Biochemist: The target is Flavodoxin, from Bacillota, and the design is a 78-residue minibinder. The two sequences are:
Target (possibly one domain of the protein): MVEIVYWSGTGNTEAMASVIEKAVKDEGKEVECVCFENTDADSVAAHDVIIMGCPAMGAEVLEETVVQPFFDELKGKLSGKKVGLFGSYGWGTGEWMENWVAAVKEAGAVFIDPAVIVNGAPEDITDCTALGKAAAALA
Starting binder: QLSLKEKLEIFMKEIKKAYNKMSEEDKKEFKSLMYRQGEAKEESKKFMKKHGISVEKFKYLYKKDARPLYDFIMKLDQ

Modelled complex:
């Protein structure tokens, strides 16, 4: 089973999560897709294949009230897990995602390369679909 | 040719001038939009146009280095 957990205000990252979820289902694998606000680190860490999504916030950081504290707790539980990352951005060049990828690898996860980033809305679904397929193959 | 630092300083003065004319509610909204960036890109464009802040200058300078511009905006009124 693939665990997808994401944060999104009203938009773009949630749309990416939906595409990834559909791709996992289309590969015949079980998938759960939840918001960070509706789960906890122990529940997410119970899964072997985890995909996390968060948009670029502020000066290229993770969302600070929910996602950053969640990840701070979760990263100590990621050793040996297969972890993928995704998110939308607006103004930057992907620095938040580069830092997040580095943190996941430092935590000892097997990173599902590449991270998927989209500027604005995910009109081209190729990269999100590929991430879902890659995660399903590992499940 | 103006350096990146000089372009940033000029734009920061433009932002401060516009900011000082904003209502207290608009000041809070501006900071909220700047934090929410990727989730609020179109809202931010509309807000900046309404208040006479150049979207093109913002986009250019943010792409070079987000931290000086973001930190300046968030410290307004401090």
């Amino acid at each position: 089973m693939v665990e997808i957990v994401y944060w999104s205000g009203t938009g773009n990252t949630e749309a990416m999560a939906s595409v990834i979820e559909k791709a996992v289902k289309d590969e015949g694998k079980e998938v759960e897709c939840v918001c960070f606000e509706n789960t906890d680190a122990d529940s997410v860490a119970a899964h072997d294949v985890i995909i996390m999504g968060c948009p670029a916030m502020g000066a290229e950081v993770l969302e600070e009230t929910v996602v950053q504290p969640f990840f701070d707790e979760l990263k100590g539980k990621l050793s040996g897990k297969k972890v993928g990352l995704f998110g939308s951005y607006g103004w930057g060049t992907g620095e938040w995602m580069e830092n997040w990828v580095a943190a996941v690898k430092e935590a000892g996860a097997v990173f599902i390369d590449p991270a998927v980033i989209v500027n604005g809305a995910p009109e081209d679904i190729t990269d999100c679909t590929a991430l879902g397929k890659a995660a399903a193959a590992l499940a | 040719q103006l350096s990146l630092k000089e372009k940033l300083e000029i734009f920061m003065k433009e932002i401060k001038k516009a900011y000082n004319k904003m209502s207290e509610e608009d000041k809070k909204e501006f900071k909220s939009l700047m934090y929410r960036q990727g989730e609020a890109k179109e809202e931010s464009k509309k807000f900046m146009k309404k208040h006479g802040i150049s979207v093109e200058k913002f986009k250019y300078l943010y792409k070079k280095d987000a931290r000086p511009l973001y930190d300046f905006i968030m410290k307004l009124d401090q």
Every structure and every change in binding discussed here comes from a structure prediction model's view of the interface; nothing was measured in a lab. The first step combines three substitutions in the binder: R36->N in helix 2, Y62->F in helix 4 and R67->K in helix 5. Is R36->N/Y62->F/R67->K tolerated without loss of affinity?

Structural biologist: Yes, and predicted affinity even improves, so the trio becomes the incumbent. In the starting design, binder Y62 hydrogen-bonds to target E60 and to the backbone of G58, and packs against E60, W91 and G92. F62 gives up the hydrogen bonds but stays against W91 and G92. R67 loses its salt bridge with target E95, and K67 only grazes A59. Residue 36 makes slight contact either way. A plausible reason is that the less polar phenylalanine ring suits the tryptophan surface, but the three changes arrive together and none can be credited alone.

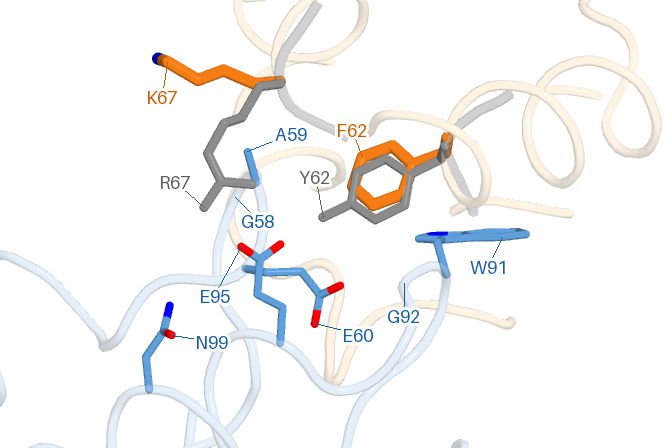
Close-up of Y62->F and R67->K near target residues G58, A59, E60, W91, G92, E95 and N99, with the old side chains in gray, the new ones in orange and the target's residues in blue. Throughout, dashed lines are the polar contacts of just the one model drawn; some don't hold up in repeat predictions, and the text doesn't count them.

Biochemist: Next, a single substitution in helix 4, F62->V. Does it favour or disfavour binding to the target?

Structural biologist: It strongly disfavours binding, by prediction, and the incumbent stays. Binder F62 lies against target W91 and G92; V62 keeps W91 but loses G92. Binder Y35 picks up a hydrogen bond to E64, which evidently doesn't make up for it. The likely reason is size and aromaticity: valine is smaller and has no ring to offer the tryptophan.

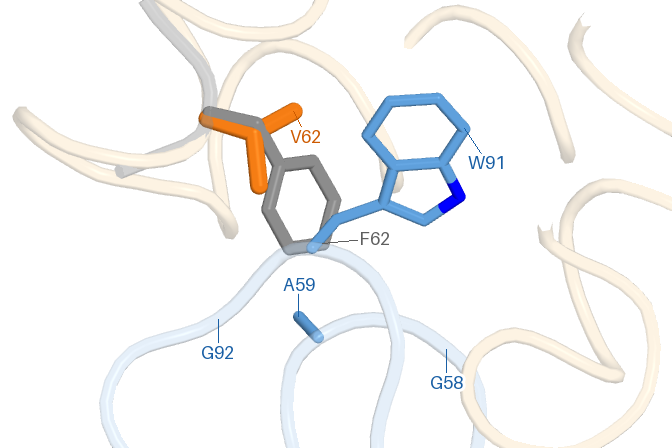
Close-up of F62->V with target residues G58, A59, W91 and G92.

Biochemist: Now A66->M, in helix 5. Tighter or looser binding?

Structural biologist: Looser, the model predicts, so A66 remains. The incumbent's alanine sits against target A59. Methionine touches both A59 and E60, and two hydrogen bonds appear elsewhere: binder Q37 to E60, and binder K41 to the backbone of G90. More contacts, then, but a poorer prediction. Perhaps the bulkier side chain is hard to fit there, though the contact list doesn't show that directly.

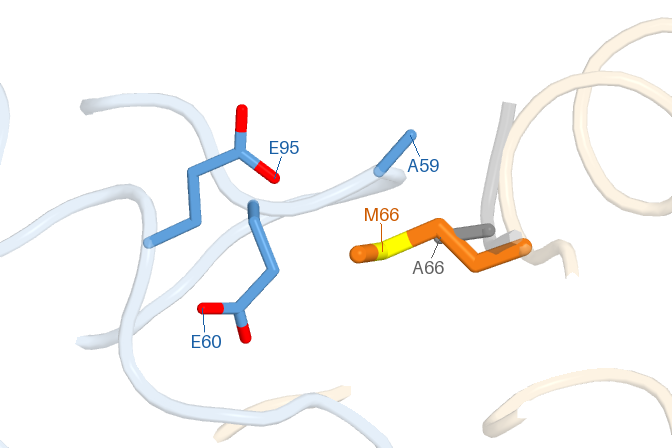
Close-up of A66->M with target residues A59, E60 and E95.

Biochemist: Back to helix 4 for F62->T. Is it tolerated without loss of affinity?

Structural biologist: No, a large loss of affinity is predicted, and F62 stays in the incumbent. T62 still reaches target W91 but no longer G92. Around it the contacts reshuffle: binder Y35 trades its hydrogen bond to the backbone of E64 for one to E64's side chain, and binder K41 no longer packs against W91. Threonine is both smaller and more polar than phenylalanine, which probably makes it a poor partner for the tryptophan.

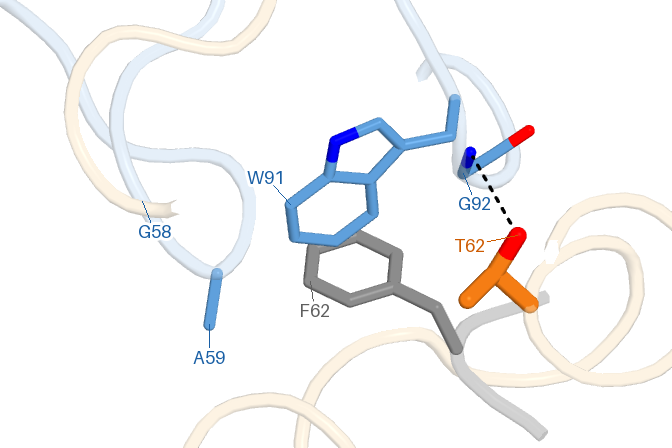
Close-up of F62->T with target residues G58, A59, W91 and G92.

Biochemist: The next step joins N36->R in helix 2, E39->D in the loop before helix 3, and K59->E in helix 4. Comment on whether N36->R/E39->D/K59->E favours or disfavours binding.

Structural biologist: It disfavours binding in the prediction, and the incumbent is kept. R36 gains something, a hydrogen bond to target T10. E39 in the incumbent hydrogen-bonds to S8 and T13 and to the backbone of G9 through T13. D39 keeps many of these but loses the side-chain bond to T13 and the packing on S8 and N12. E59 still lies against W91, with its charge reversed. The shorter acid at 39 may reach less well, but the step can't separate it from its companions.

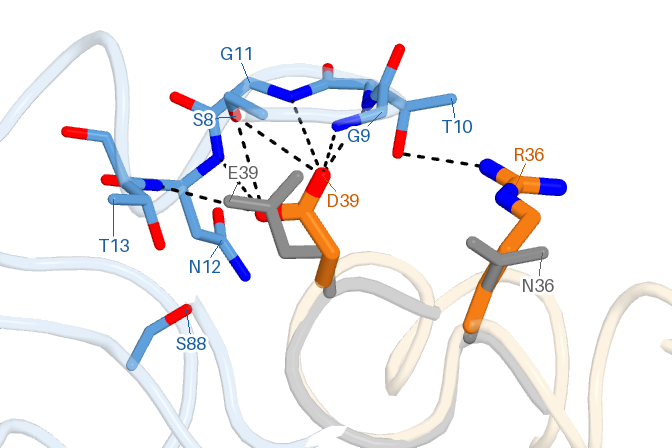
Close-up of E39->D and N36->R with target residues S8, G9, T10, G11, N12, T13 and S88.

Biochemist: A single substitution in helix 3 now, K45->I. Tighter or looser?

Structural biologist: Neither, really; predicted binding is about the same, and the incumbent keeps its lysine. Binder K45 packs against target W91, and so does I45. Both side chains have a greasy stretch to lay on the tryptophan, so the lysine's charge seems to matter little here.

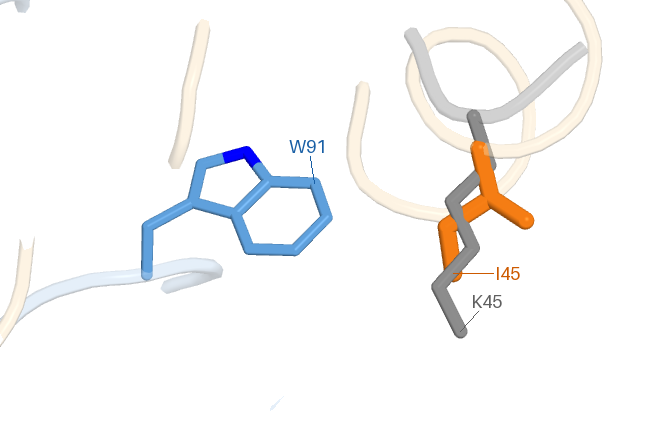
Close-up of K45->I with target residue W91.

Biochemist: The next step takes Y35->K and N36->Q in helix 2 together with K45->R in helix 3. Is Y35->K/N36->Q/K45->R tolerated?

Structural biologist: No, affinity is predicted to fall sharply, and the incumbent holds. Binder Y35 packs against target M57 and E64, and its side chain hydrogen-bonds to the backbone of E64. K35 loses all of that and keeps only the backbone-to-backbone bond with G58. Q36 makes slight contacts, and R45 sits more loosely against W91 than lysine did. Losing the aromatic ring at 35 is the most visible change, though the step doesn't prove it is the cause.

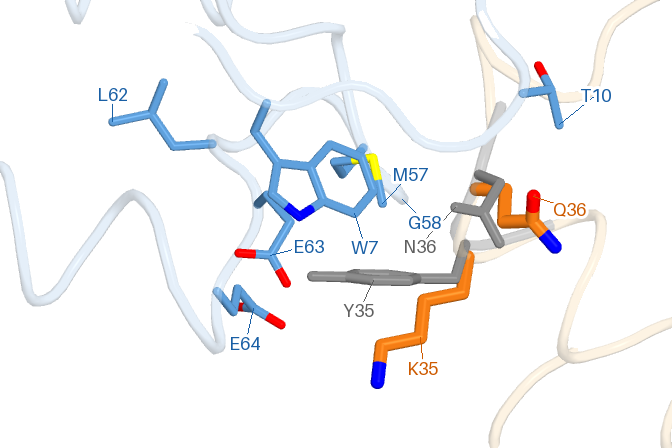
Close-up of Y35->K and N36->Q with target residues W7, T10, M57, G58, L62, E63 and E64.

Biochemist: Then E39->S in the loop, F62->Y in helix 4 and A66->Q in helix 5. Does E39->S/F62->Y/A66->Q favour or disfavour binding?

Structural biologist: It strongly disfavours binding, according to the model, so nothing is carried forward. E39's side-chain hydrogen bonds to the target's 8 to 13 loop all vanish; S39 keeps just its own backbone's bond to T10 and some packing there. Y62 regains a hydrogen bond to the backbone of G58, and Q66 bonds to E60 and E95. Those gains don't rescue the design. Serine is short and uncharged, which may explain the empty loop, but the three effects remain entangled.

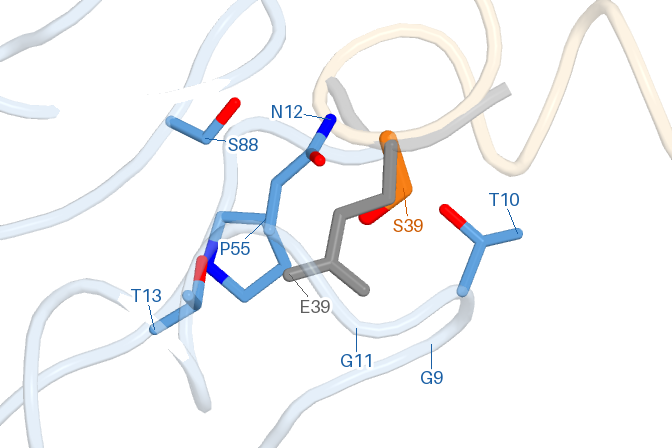
Close-up of E39->S with target residues G9, T10, G11, N12, T13, P55 and S88.

Biochemist: Next come A40->I in helix 3, K63->M in helix 4 and Y70->I in helix 5. Tighter or looser binding after A40->I/K63->M/Y70->I?

Structural biologist: Much looser, by prediction, and the incumbent stands. The model can't place this variant with confidence, so there are no new contacts to compare. In the incumbent, binder Y70 packs against target G58 and A59, K63 against T93, and A40 only brushes T10. Swapping Y70's ring for a smaller aliphatic side chain could hurt, but the blame can't be assigned.

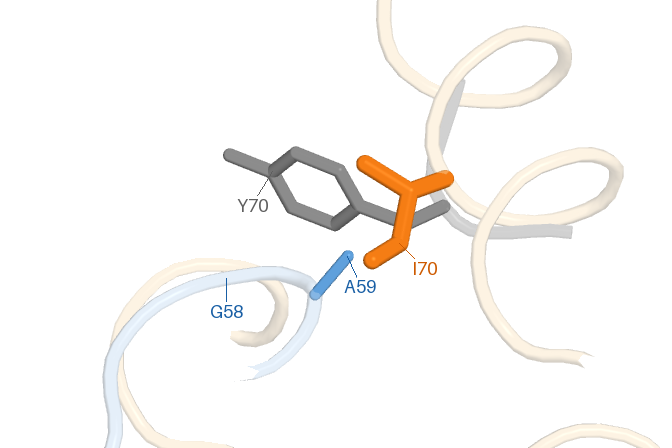
Close-up of Y70->I, the variant laid onto the earlier design's pose, with target residues G58 and A59.

Biochemist: Another trio: M34->N in helix 2, K59->Q in helix 4 and K67->V in helix 5. Is M34->N/K59->Q/K67->V tolerated without loss of affinity?

Structural biologist: No, a large loss is predicted, and the incumbent is unchanged. Once more the variant has no reliable placement, so its contacts can't be read. Before the change, binder K59 packs against target W91, while M34 and K67 touch G58 and A59 only lightly. Two positive charges disappear at once, which may matter, but the contacts alone don't explain so large a drop.

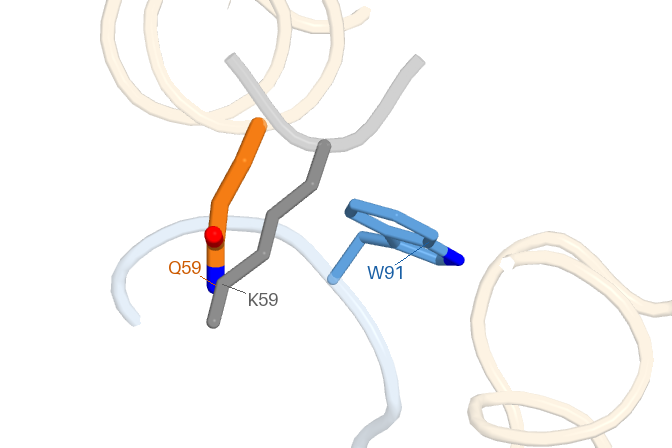
Close-up of K59->Q with target residue W91.

Biochemist: Now Q37->L in the loop, K41->H in helix 3 and F62->Y in helix 4. Comment on whether Q37->L/K41->H/F62->Y favours or disfavours binding.

Structural biologist: It is predicted to disfavour binding strongly; the incumbent remains. This variant isn't placed confidently either. What is at stake is clear from the incumbent: binder Q37 hydrogen-bonds to the backbone of target G58, G90 and W91, and K41 hydrogen-bonds to N119 while packing on G90 and W91. Leucine can't make side-chain hydrogen bonds, a likely handicap at 37, although its share of the loss is unknown.

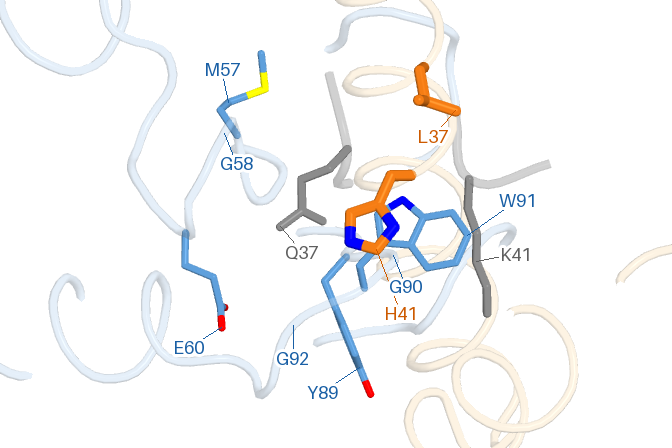
Close-up of Q37->L and K41->H, the variant laid onto the earlier design's pose, with target residues M57, G58, E60, Y89, G90, W91 and G92.

Biochemist: A single substitution in helix 4, L61->H. Tighter or looser?

Structural biologist: Tighter, the model predicts, and H61 joins the incumbent. Neither the leucine nor the histidine has a steady contact with the target, so the interface gives no explanation. The effect may come through the binder itself, but that is a guess.

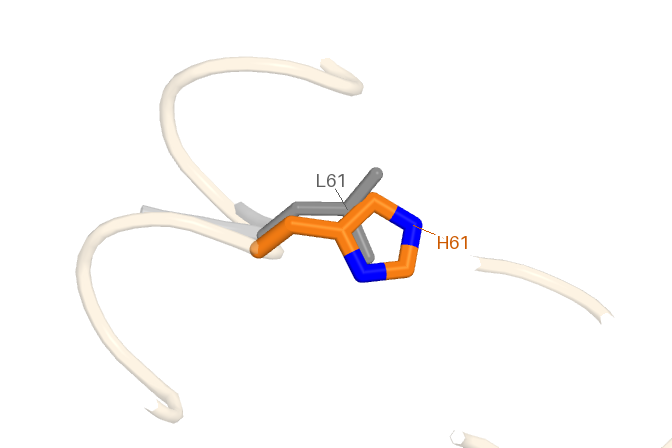
Close-up of L61->H, with no target residue close enough to be drawn.

Biochemist: With H61 in place, K45->R in helix 3. Is it tolerated?

Structural biologist: Yes, tolerated, with predicted affinity about unchanged; the incumbent keeps K45. Binder R45 packs against target W91 just as the lysine does. Both are long and positively charged, so a similar result is unsurprising.

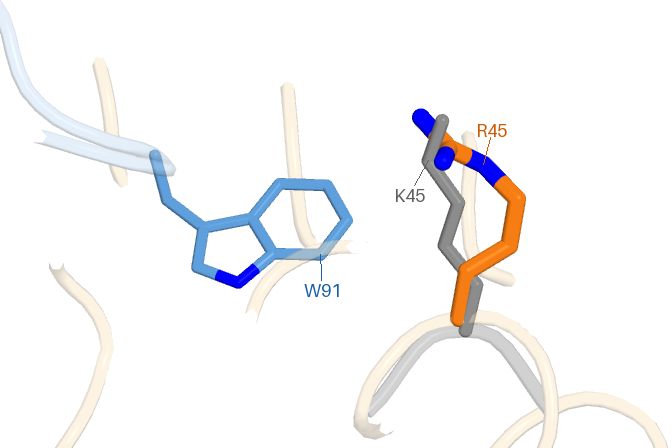
Close-up of K45->R with target residue W91.

Biochemist: Now E39->D on its own, in the loop. Does it favour or disfavour binding?

Structural biologist: It strongly disfavours binding in the prediction, so E39 is retained. Yet D39 looks busy: it hydrogen-bonds to target S8, T13 and S88 and to the backbone of G9, T10, G11 and T13. Only the bond to N12's backbone is lost, and binder G38's backbone now bonds to N12. The contacts don't account for the size of the drop. Aspartate has the same charge but is shorter, so reach may be the issue.

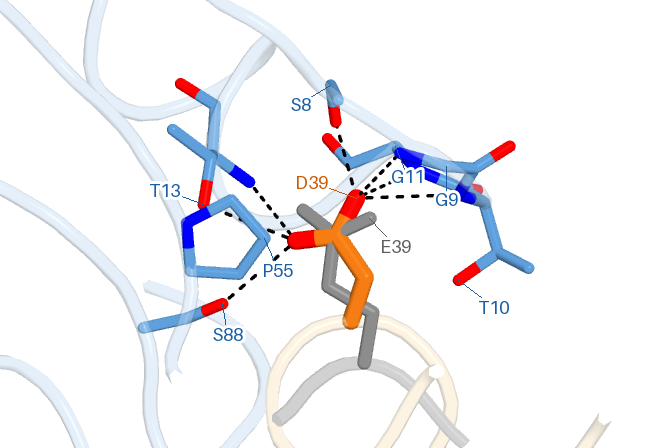
Close-up of E39->D with target residues S8, G9, T10, G11, T13, P55 and S88.

Biochemist: Next, K59->L in helix 4. Tighter or looser?

Structural biologist: Looser, by prediction, and K59 stays. L59 still packs against target W91, but binder K41 no longer does, and binder Q37 shifts its packing from G58 to W91. The clearest chemical difference is the missing positive charge, which may be worth something here beyond the packing.

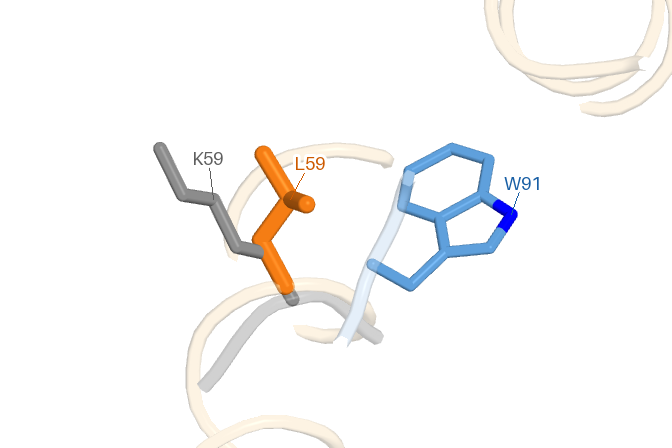
Close-up of K59->L with target residue W91.

Biochemist: Then Q37->N and E39->P in the loop, with K41->R in helix 3. Is Q37->N/E39->P/K41->R tolerated without loss of affinity?

Structural biologist: No, affinity is predicted to drop, and the incumbent stays. N37 keeps the bonds to the backbone of target G58, G90 and W91 and adds one to E60. R41 keeps N119 and also reaches G120. P39, however, loses every side-chain hydrogen bond E39 made, leaving its backbone's bond to T10 and some packing. Proline has no polar side chain to replace them, a likely but unisolated cause.

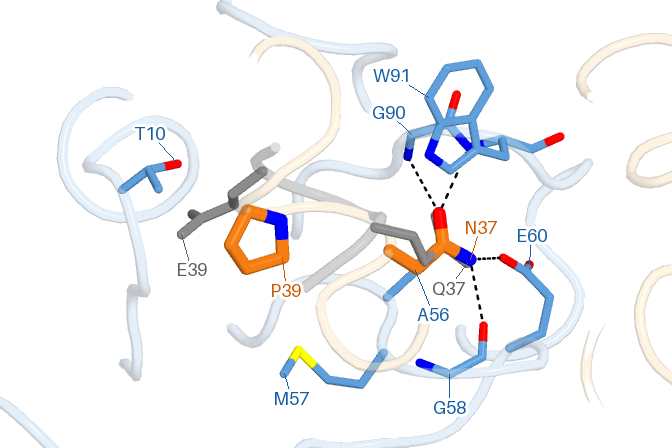
Close-up of E39->P and Q37->N with target residues T10, A56, M57, G58, E60, G90 and W91.

Biochemist: Another trio: E39->H in the loop, F62->M in helix 4, A66->Y in helix 5. Comment on whether E39->H/F62->M/A66->Y favours or disfavours binding.

Structural biologist: It strongly disfavours binding, the model suggests, and the incumbent is kept. The whole binder shifts on the target. H39 leaves most of the 8 to 13 loop for T10, S88 and Y89, with a hydrogen bond to the backbone of A56. M62 keeps W91 but not G92, while Y66 spreads over A59, E60, W91 and G92. Replacing the acid and adding bulk at 66 could both contribute; the step doesn't say which dominates.

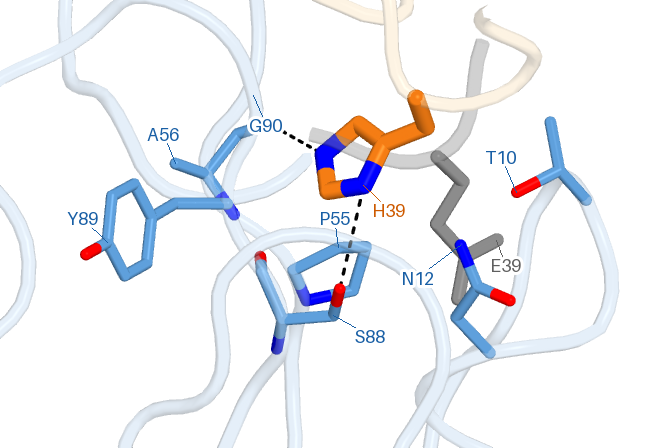
Close-up of E39->H with target residues T10, N12, P55, A56, S88, Y89 and G90.

Biochemist: Now Q37->K in the loop with A66->F and Y70->A in helix 5. Tighter or looser after Q37->K/A66->F/Y70->A?

Structural biologist: Much looser, as predicted, so the incumbent holds. The model finds no trustworthy placement for the variant. In the incumbent, binder Q37 bonds to the backbone of target G58, G90 and W91, A66 rests on A59, and Y70 covers G58 and A59. The step enlarges one helix 5 side chain and strips another down, so a disturbed fit is plausible, but no single culprit emerges.

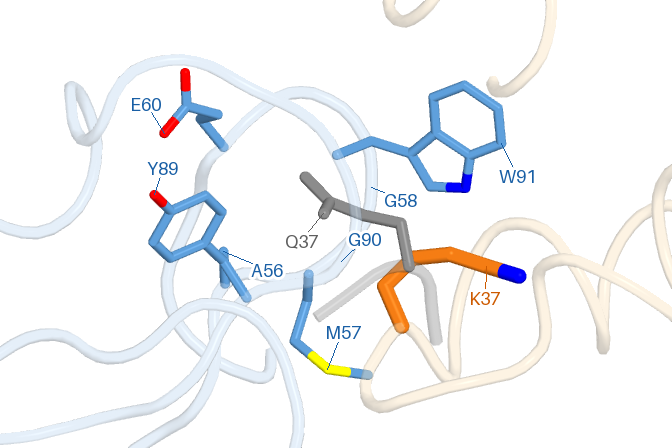
Close-up of Q37->K with target residues A56, M57, G58, E60, Y89, G90 and W91.

Biochemist: And K41->R in helix 3 with F62->N and K63->P in helix 4. Is K41->R/F62->N/K63->P tolerated?

Structural biologist: No, a large loss of affinity is predicted, and the incumbent is unchanged. R41 keeps its hydrogen bond to target N119 but trades packing on G90 and W91 for N119 and G120. N62 has no steady contact at all, where F62 had W91 and G92. P63 does contact T93. A small polar side chain in place of the ring probably hurts, though proline within a helix may too.

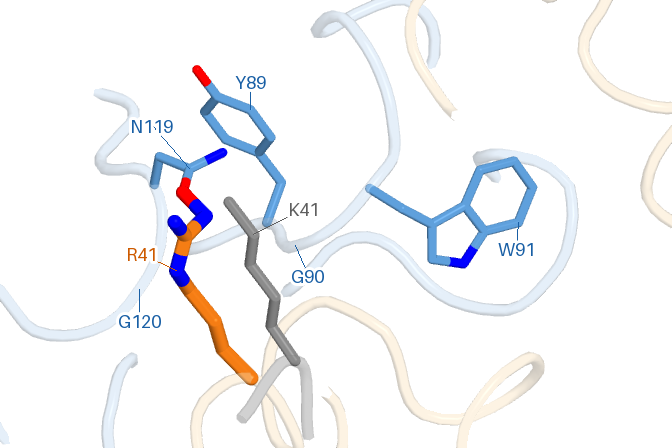
Close-up of K41->R with target residues Y89, G90, W91, N119 and G120.

Biochemist: Which design is best overall, then?

Structural biologist: The incumbent carrying R36->N, Y62->F, R67->K and L61->H. It is predicted to bind far better than the starting design, with a confidently modelled interface.
Final binder: QLSLKEKLEIFMKEIKKAYNKMSEEDKKEFKSLMYNQGEAKEESKKFMKKHGISVEKFKYHFKKDAKPLYDFIMKLDQ

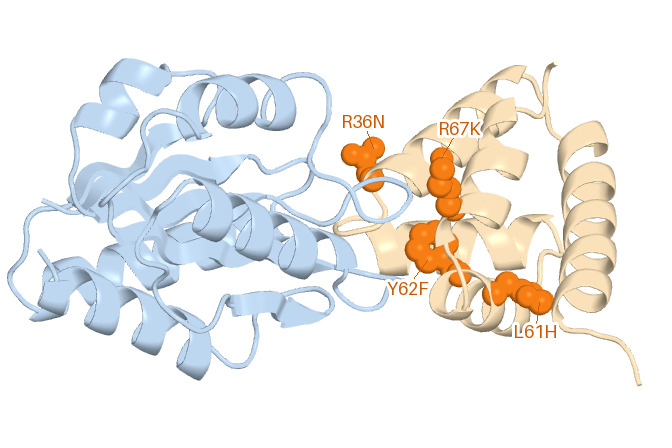
The whole final complex, with the target in pale blue, the binder in pale orange, and the side chains that differ from the start as orange spheres.

Biochemist: So what does this target want from a binder?

Structural biologist: The predictions favor a greasy, partly aromatic cover for target W91, which meets binder residues from helices 3 and 4. Position 62 is the most telling: phenylalanine is preferred, and valine or threonine alone costs a great deal. Methionine, asparagine and a return to tyrosine also appear only in losing combinations. Position 45 is forgiving, since lysine, isoleucine and arginine look equivalent alone. Position 59 is less so: leucine alone is worse, and glutamine and glutamate fare badly in company, so lysine is the safer choice.

Biochemist: And away from the tryptophan?

Structural biologist: Keep glutamate at 39 for the target's S8 to T13 loop. Even aspartate alone is predicted to be much worse, and serine, proline and histidine all sit in losing combinations. Keep a small residue at 66, against target A59: methionine alone is worse, and larger side chains do no better in combinations. Q37, with its bonds to the target's backbone, K41 at N119, and the aromatic Y35 and Y70 are best left alone too, but that advice is softer, because they change only alongside other residues.

Biochemist: What about the substitutions that are carried forward?

Structural biologist: H61 is favored on its own, for reasons the contacts don't reveal. N36, F62 and K67 are favored as a set, so their separate worth is unknown. One caution covers everything: extra contacts are no guarantee. Methionine at 66 and aspartate at 39 both gain some, and both are predicted to bind less well.